The target was the eukaryotic N-terminal amino-acid N(alpha)-acetyltransferase NatA.

Target sequence: MNIRNARPEDLMNMQHCNLLCLPENYQMKYYFYHGLSWPQLSYIAEDENGKIVGYVLAKMEEDPDDVPHGHITSLAVKRSHRRLGLAQKLMDQASRAMIENFNAKYVSLHVRKSPNIMLMEKMLMP

Starting binder sequence: EVEVERKDGVKIYKMNVEVDINGEKRKLYMIVYIYDDDDDDDDPYMPKIYIEIFDENGKLIYKQ

Every structure and outcome described here was a computed prediction, not a laboratory measurement.

## Variant 1: V17I+I51V+I53V

With V17I+I51V+I53V, the modelled complex seemed more loosely bound, so the starting design remained the template, the best design so far and the basis for the next variant. In the template, binder Val17 rested against target Pro8 and Glu9, binder Ile51 lay against target Met28 and Lys29, and binder Ile53 only grazed target Met12 and Met28. The variant could not be placed reliably on the target, leaving it unclear which of these conservative mutations mattered.

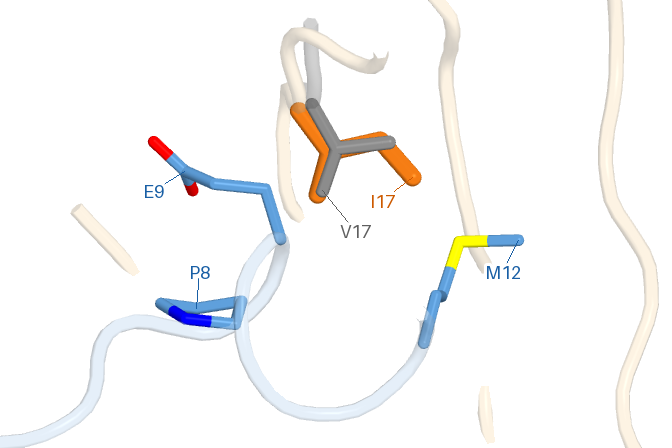
V17I is shown near target Pro8, Glu9 and Met12, with the old side chain in gray, the new one in orange and target residues in blue. Dashes in these pictures mark polar contacts in a single prediction; the discussion ignores those that don't recur across predictions.

## Variant 2: V17L

Given V17L, the variant was expected to far surpass the template in binding the target. Binder Leu17, on strand 2, met the same helical target residues as valine had, Pro8 and Glu9, while binder Met30 gained a contact with target Met28. Leucine is longer than valine and branches farther from the backbone, so it may have filled the space against the helix more snugly. This variant became the template.

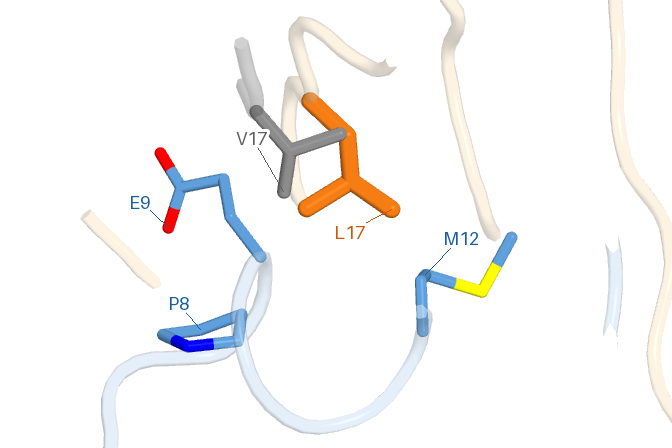
V17L is shown beside target Pro8, Glu9 and Met12.

## Variant 3: I49D+Y62H

After I49D+Y62H, predicted binding moved sharply downward, and the template was kept. Binder Ile49 had formed a backbone hydrogen bond to target Lys29 and nestled against that residue and target Tyr33. Binder Tyr62 had hydrogen-bonded to target Asn25 and covered target Met28. No dependable arrangement emerged for the variant. Partly burying a charged aspartate could have been costly, as could shrinking the cover over Met28, but the two effects were not separated.

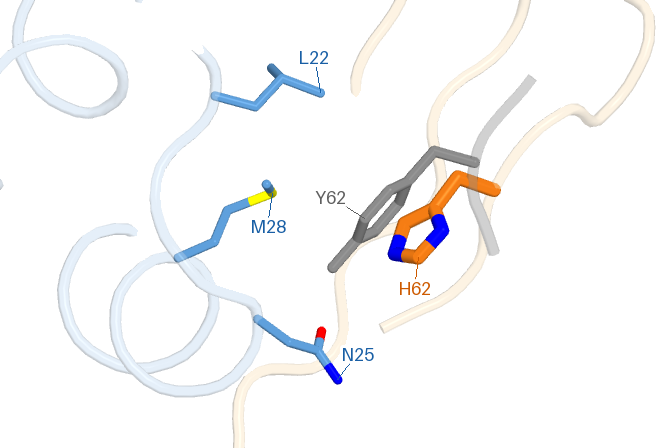
Y62H is shown with target Leu22, Asn25 and Met28, the variant overlaid on the template's pose.

## Variant 4: M30F+I49L

M30F+I49L was predicted to be detrimental to binding, and neither mutation was carried forward. Binder Phe30 still touched target Phe32 but exchanged target Met28 for Met12. Binder Leu49 preserved the backbone hydrogen bond to target Lys29 and the packing against Lys29 and Tyr33. Binder Val32 and Ile51 even gained contact with target Phe32, so the contacts did not readily explain the decline.

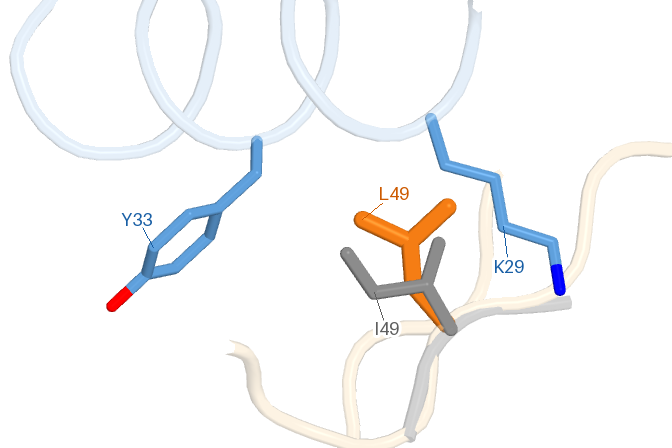
I49L is shown beside target Lys29 and Tyr33.

## Variant 5: L17I+I21Y+P47T+Y62N

With L17I+I21Y+P47T+Y62N, the computed complex seemed much more loosely bound, and the template stood. The binder had no well-defined position on the target. The mutations replaced the leucine against target Pro8 and Glu9, an isoleucine brushing target Leu20, the loop proline against target Tyr33, and the tyrosine at target Asn25 and Met28. Losing binder Leu17 was a plausible contributor, given its earlier benefit, although any of the others could have shared the blame.

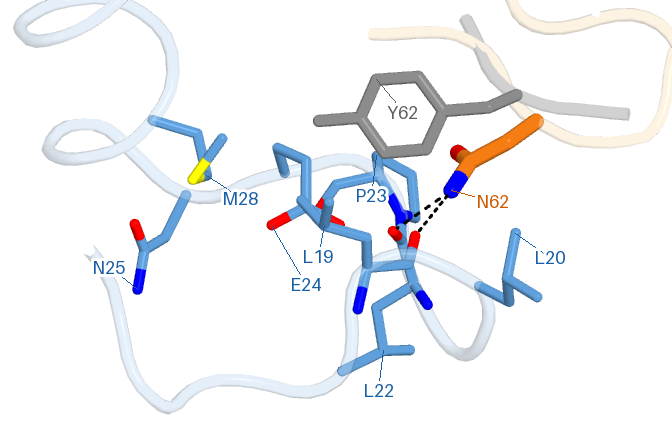
Y62N is shown among target residues including Leu20, Asn25 and Met28.

## Variant 6: M15F+E18G+D20G+I49W

Given M15F+E18G+D20G+I49W, the variant was expected to fall far short of the template in binding, and it was set aside. Binder Met15 had lain against target Phe32 and Leu36, and binder Ile49 against target Lys29 and Tyr33. Binder Glu18 had scarcely reached target Glu9, and binder Asp20 had no consistent partner. The variant's placement was too uncertain to reveal new contacts. The aromatic rings may have crowded the target helix, or the flexible glycines may have destabilized binder strand 2.

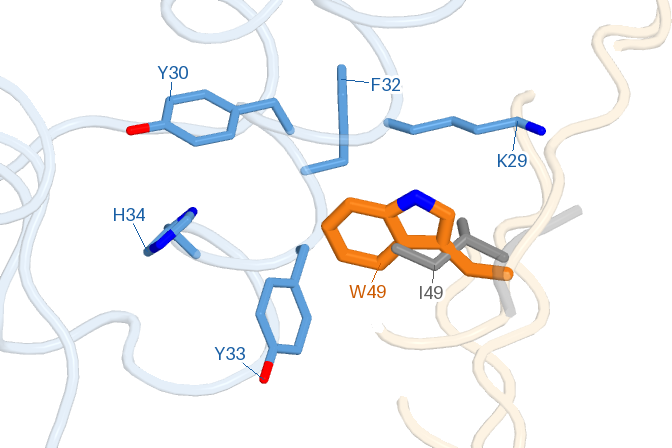
I49W is shown near target Lys29, Phe32 and Tyr33, the variant overlaid on the template's pose.

## Variant 7: I21L+M46L+I53M

After I21L+M46L+I53M, modelled binding moved downward, leaving the template unchanged. Binder Leu46 kept the loop's contacts with target Tyr30 and Tyr33, and binder Met53 met target Met28 as isoleucine had. However, binder position 21 lost its glancing contact with target Leu20, and binder Met30 no longer reached target Met28. Since all three side chains stayed hydrophobic, their altered shapes may have disturbed the fit.

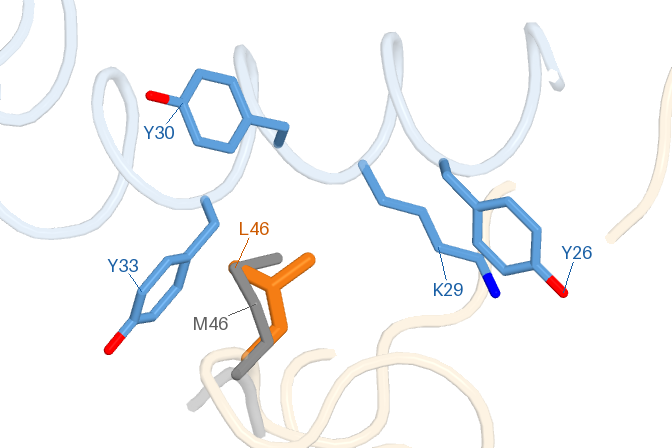
M46L is shown with target Tyr26, Lys29, Tyr30 and Tyr33.

## Variant 8: Y13F+M30L+D43S

Y13F+M30L+D43S was predicted to weaken binding and was not adopted. Binder Phe13 leaned on target Leu36 just as tyrosine had. Binder Leu30 retained target Phe32 but lost target Met28, and binder Ser43 gave up the hydrogen bond that aspartate had made to target Tyr26. Either loss could have contributed, but this variant could not distinguish them.

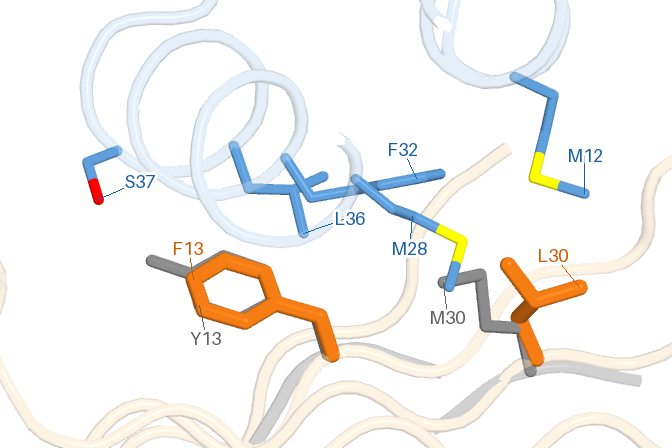
M30L and Y13F are shown with target Met12, Met28, Phe32, Leu36 and Ser37.

## Variant 9: D43N+I49T

With D43N+I49T, the modelled complex seemed more tightly bound, and the variant became the template. The mutated residues themselves shed contacts. Binder Asn43 lost the hydrogen bond to target Tyr26 and only brushed target Tyr30. Binder Thr49 still touched target Lys29, but without the backbone hydrogen bond or the contact with target Tyr33. Binder Met30 also parted from target Met28.

The gains appeared in the binder's acidic loop, where Asp40 settled against target Lys29 and formed a salt bridge with it, and binder Asp42 reached target Gln27. The pair of mutations may have let the loop bring its negative charge closer to the lysine.

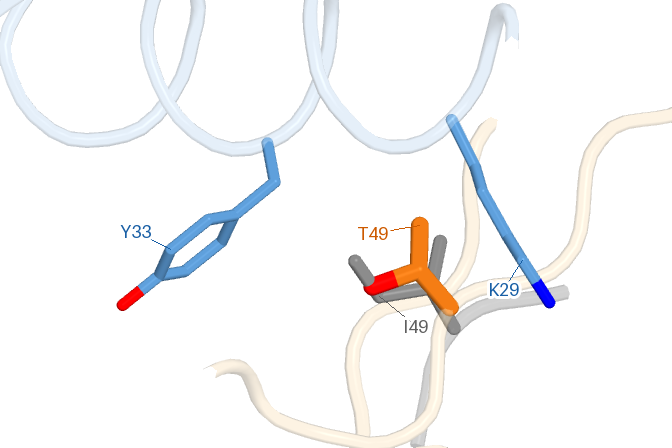
I49T is shown beside target Lys29 and Tyr33.

## Variant 10: Y13F

Given Y13F, the variant was expected to roughly equal the template in binding, and the template was retained. Either ring at binder position 13 rested on target Leu36, which suggested that the tyrosine hydroxyl added little. Binder Met15 lost a contact with target Pro8 at no evident cost.

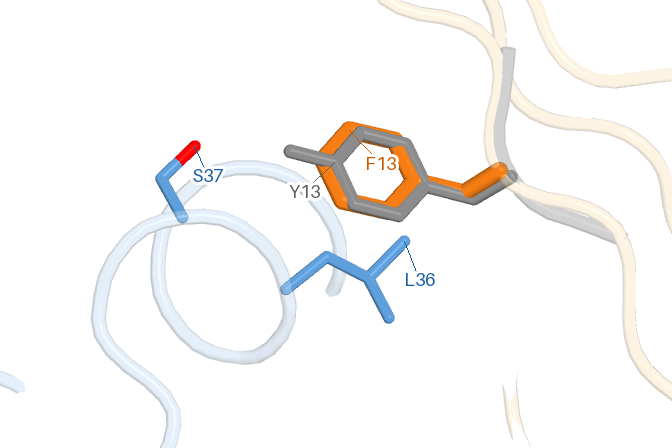
Y13F is shown beside target Leu36 and Ser37.

## Variant 11: K11R+I51L+K59R+Y62M

After K11R+I51L+K59R+Y62M, predicted binding moved upward, and all four mutations entered the template. Binder Arg11 hydrogen-bonded to target Ser37, whereas lysine had found no lasting partner. Binder Leu51 kept target Met28, Lys29 and Phe32, binder Met62 kept target Met28, and binder position 59 stayed unengaged. Binder Gln64 gained a hydrogen bond to the backbone of target Met28, while binder Met15 and Asp40 lost packing against target Pro8 and Lys29, respectively. Arginine's reach and methionine's flexibility may have favored the new hydrogen bonds, but no single mutation could be credited.

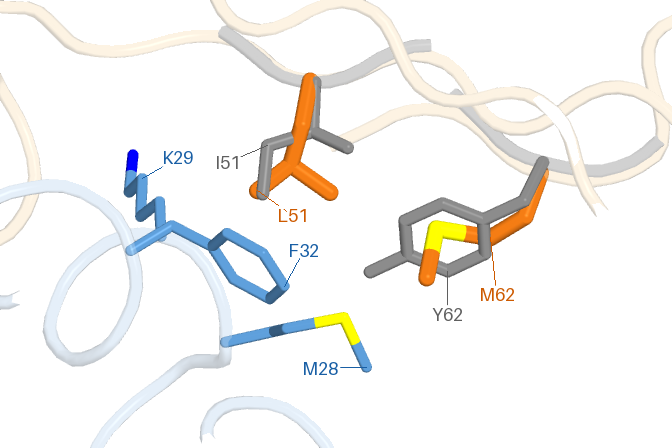
I51L and Y62M are shown with target Met28, Lys29 and Phe32.

## Variant 12: Y13F+K25L+M30V

Y13F+K25L+M30V was predicted to be beneficial for binding and gave the next template. Binder Phe13 stayed on target Leu36, binder Val30 stayed on target Phe32, and binder position 25 made no regular contact before or after. Elsewhere, binder Leu17 reached target Phe32, and binder Asp20 and Thr49 gained backbone hydrogen bonds to target Asn13 and Lys29, respectively. Binder Met46 lost contact with target Lys29. Valine is compact and well suited to strands, so it may have let the sheet sit closer, although its effect was not isolated.

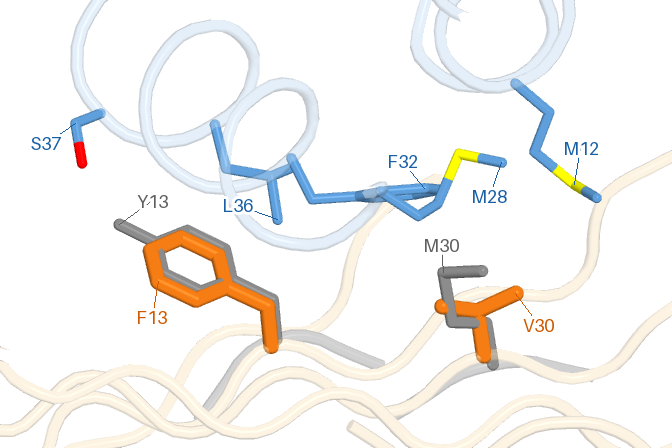
M30V and Y13F are shown with target Met12, Met28, Phe32, Leu36 and Ser37.

## Variant 13: V30S+D42E

With V30S+D42E, the computed complex seemed about as tightly bound as before, and the template did not change. Binder Ser30 only skimmed target Phe32, against which valine had packed. Binder Glu42 kept aspartate's salt bridge to target Lys29 and traded packing against target Gln27 and Lys29 for a hydrogen bond to Gln27. Binder Gln64 added packing against target Lys29. The gains may have offset the losses, or both mutations may have mattered little.

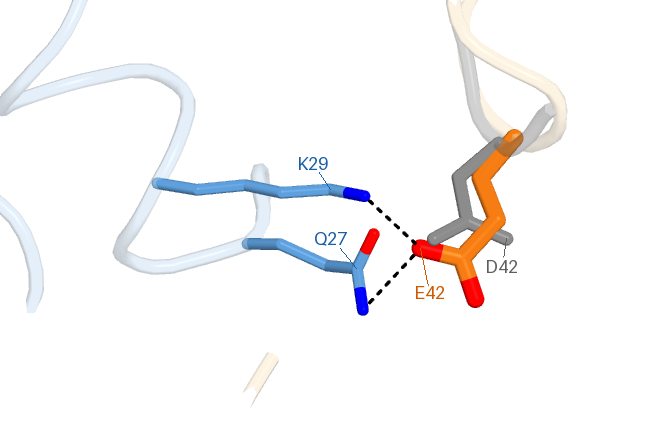
D42E is shown beside target Gln27 and Lys29.

## Variant 14: N43D

Given N43D, the variant was expected to bind about as well as the template, which was kept. Asparagine and aspartate at binder position 43 both made only marginal contact with target Tyr30, and a new backbone hydrogen bond from binder Tyr45 to target Lys59 brought no clear advantage. This neutral reversal hinted that I49T had mattered more in variant 9, though the surrounding sequence had since changed.

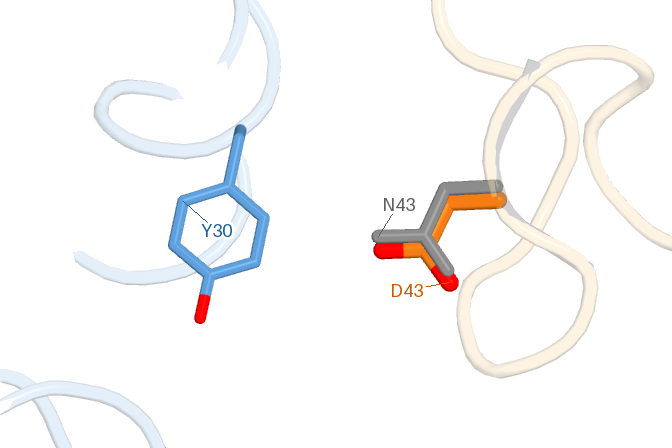
N43D is shown beside target Tyr30.

## Variant 15: M15Y

After M15Y, modelled binding moved downward, so the template kept its methionine. Binder Tyr15 still touched target Leu36 but exchanged target Phe32 for Pro8. Along the same strand, binder Leu17 lost target Phe32 and binder Val19 lost target Met12. The rigid, bulky ring probably fitted less well than flexible methionine and shifted its neighbors away from their partners.

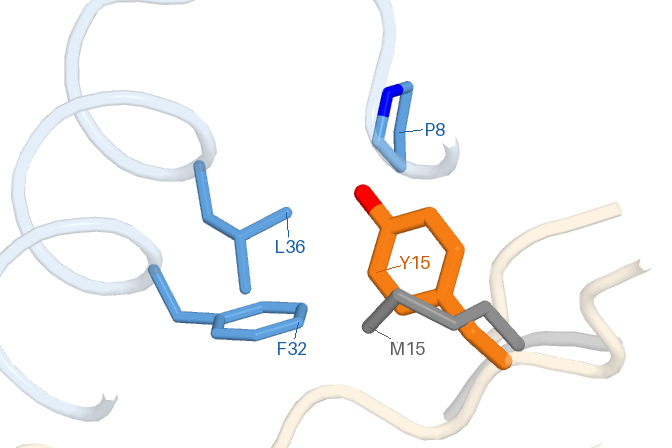
M15Y is shown with target Pro8, Phe32 and Leu36.

## Variant 16: D20P+Y45D+L51I

D20P+Y45D+L51I was predicted to be strongly detrimental to binding and was discarded. The binder docked in a different arrangement. Binder Asp20 had made a backbone hydrogen bond to target Asn13 and a salt bridge to target Lys51, whereas Pro20 lay against target Tyr33, Ser37 and Trp38. Binder position 45 went from grazing target Lys59 to a salt bridge with target Lys78. Binder position 51 kept target Phe32 but left Met28 and Lys29 for Pro8 and Glu9. Proline lacks both a charge and a backbone amide hydrogen, so it may have undone the original attachment, but the other mutations could also have contributed.

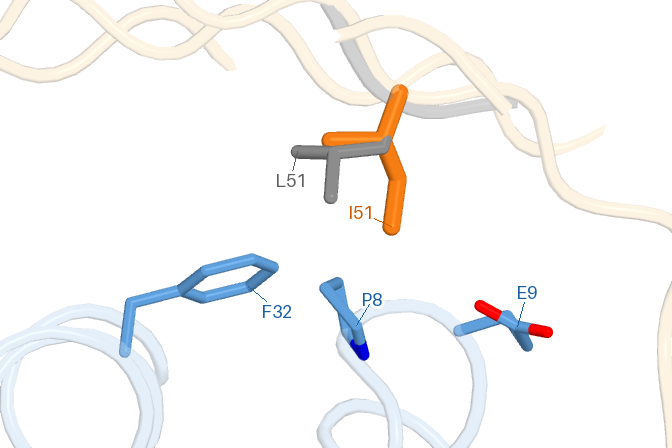
L51I is shown with target Pro8, Glu9 and Phe32, the template binder overlaid on the new pose.

## The final design

The best design overall was variant 12, which was predicted to bind far better than the starting binder. It carried K11R+Y13F+V17L+K25L+M30V+D43N+I49T+I51L+K59R+Y62M, and its interface was modelled with confidence.

Final binder sequence: EVEVERKDGVRIFKMNLEVDINGELRKLYVIVYIYDDDDDDDNPYMPKTYLEIFDENGRLIMKQ

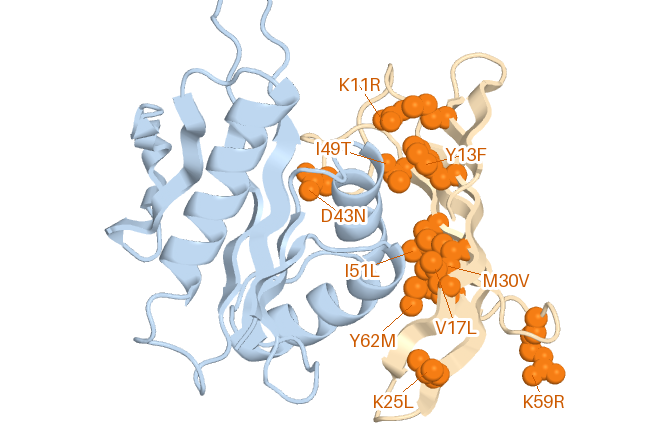
The whole final complex is shown with the target in pale blue, the binder in pale orange and the side chains that differ from the start as orange spheres.

## What the target wanted from a binder

The predictions favored a hydrophobic sheet face laid over two helical patches of the target, one bearing Pro8 and Met12, the other Met28, Phe32, Tyr33 and Leu36. On the binder, the clearest preferences were leucine over valine at position 17 and methionine over tyrosine at 15, each tested alone. Position 13 accepted either tyrosine or phenylalanine. Compact Val30 and aliphatic Leu51 and Met62 also suited this face, though each arrived with other mutations, while binder Met46 and Pro47 covered target Tyr33.

Around this core, the predictions favored polar partners. Target Lys29 was held by salt bridges from binder Asp40 and Asp42 and a backbone hydrogen bond from binder Thr49. Binder Arg11 met target Ser37, binder Asp20 met target Asn13 and Lys51, and binder Gln64 bonded to the backbone of target Met28 and Lys29.

The largest predicted losses came in binders with aspartate or tryptophan at 49, histidine or asparagine at 62, or glycine or proline introduced into strand 2, and both variants with isoleucine at 17 also fell behind. These mutations appeared only in combinations, so they were choices to avoid on suspicion rather than proven causes.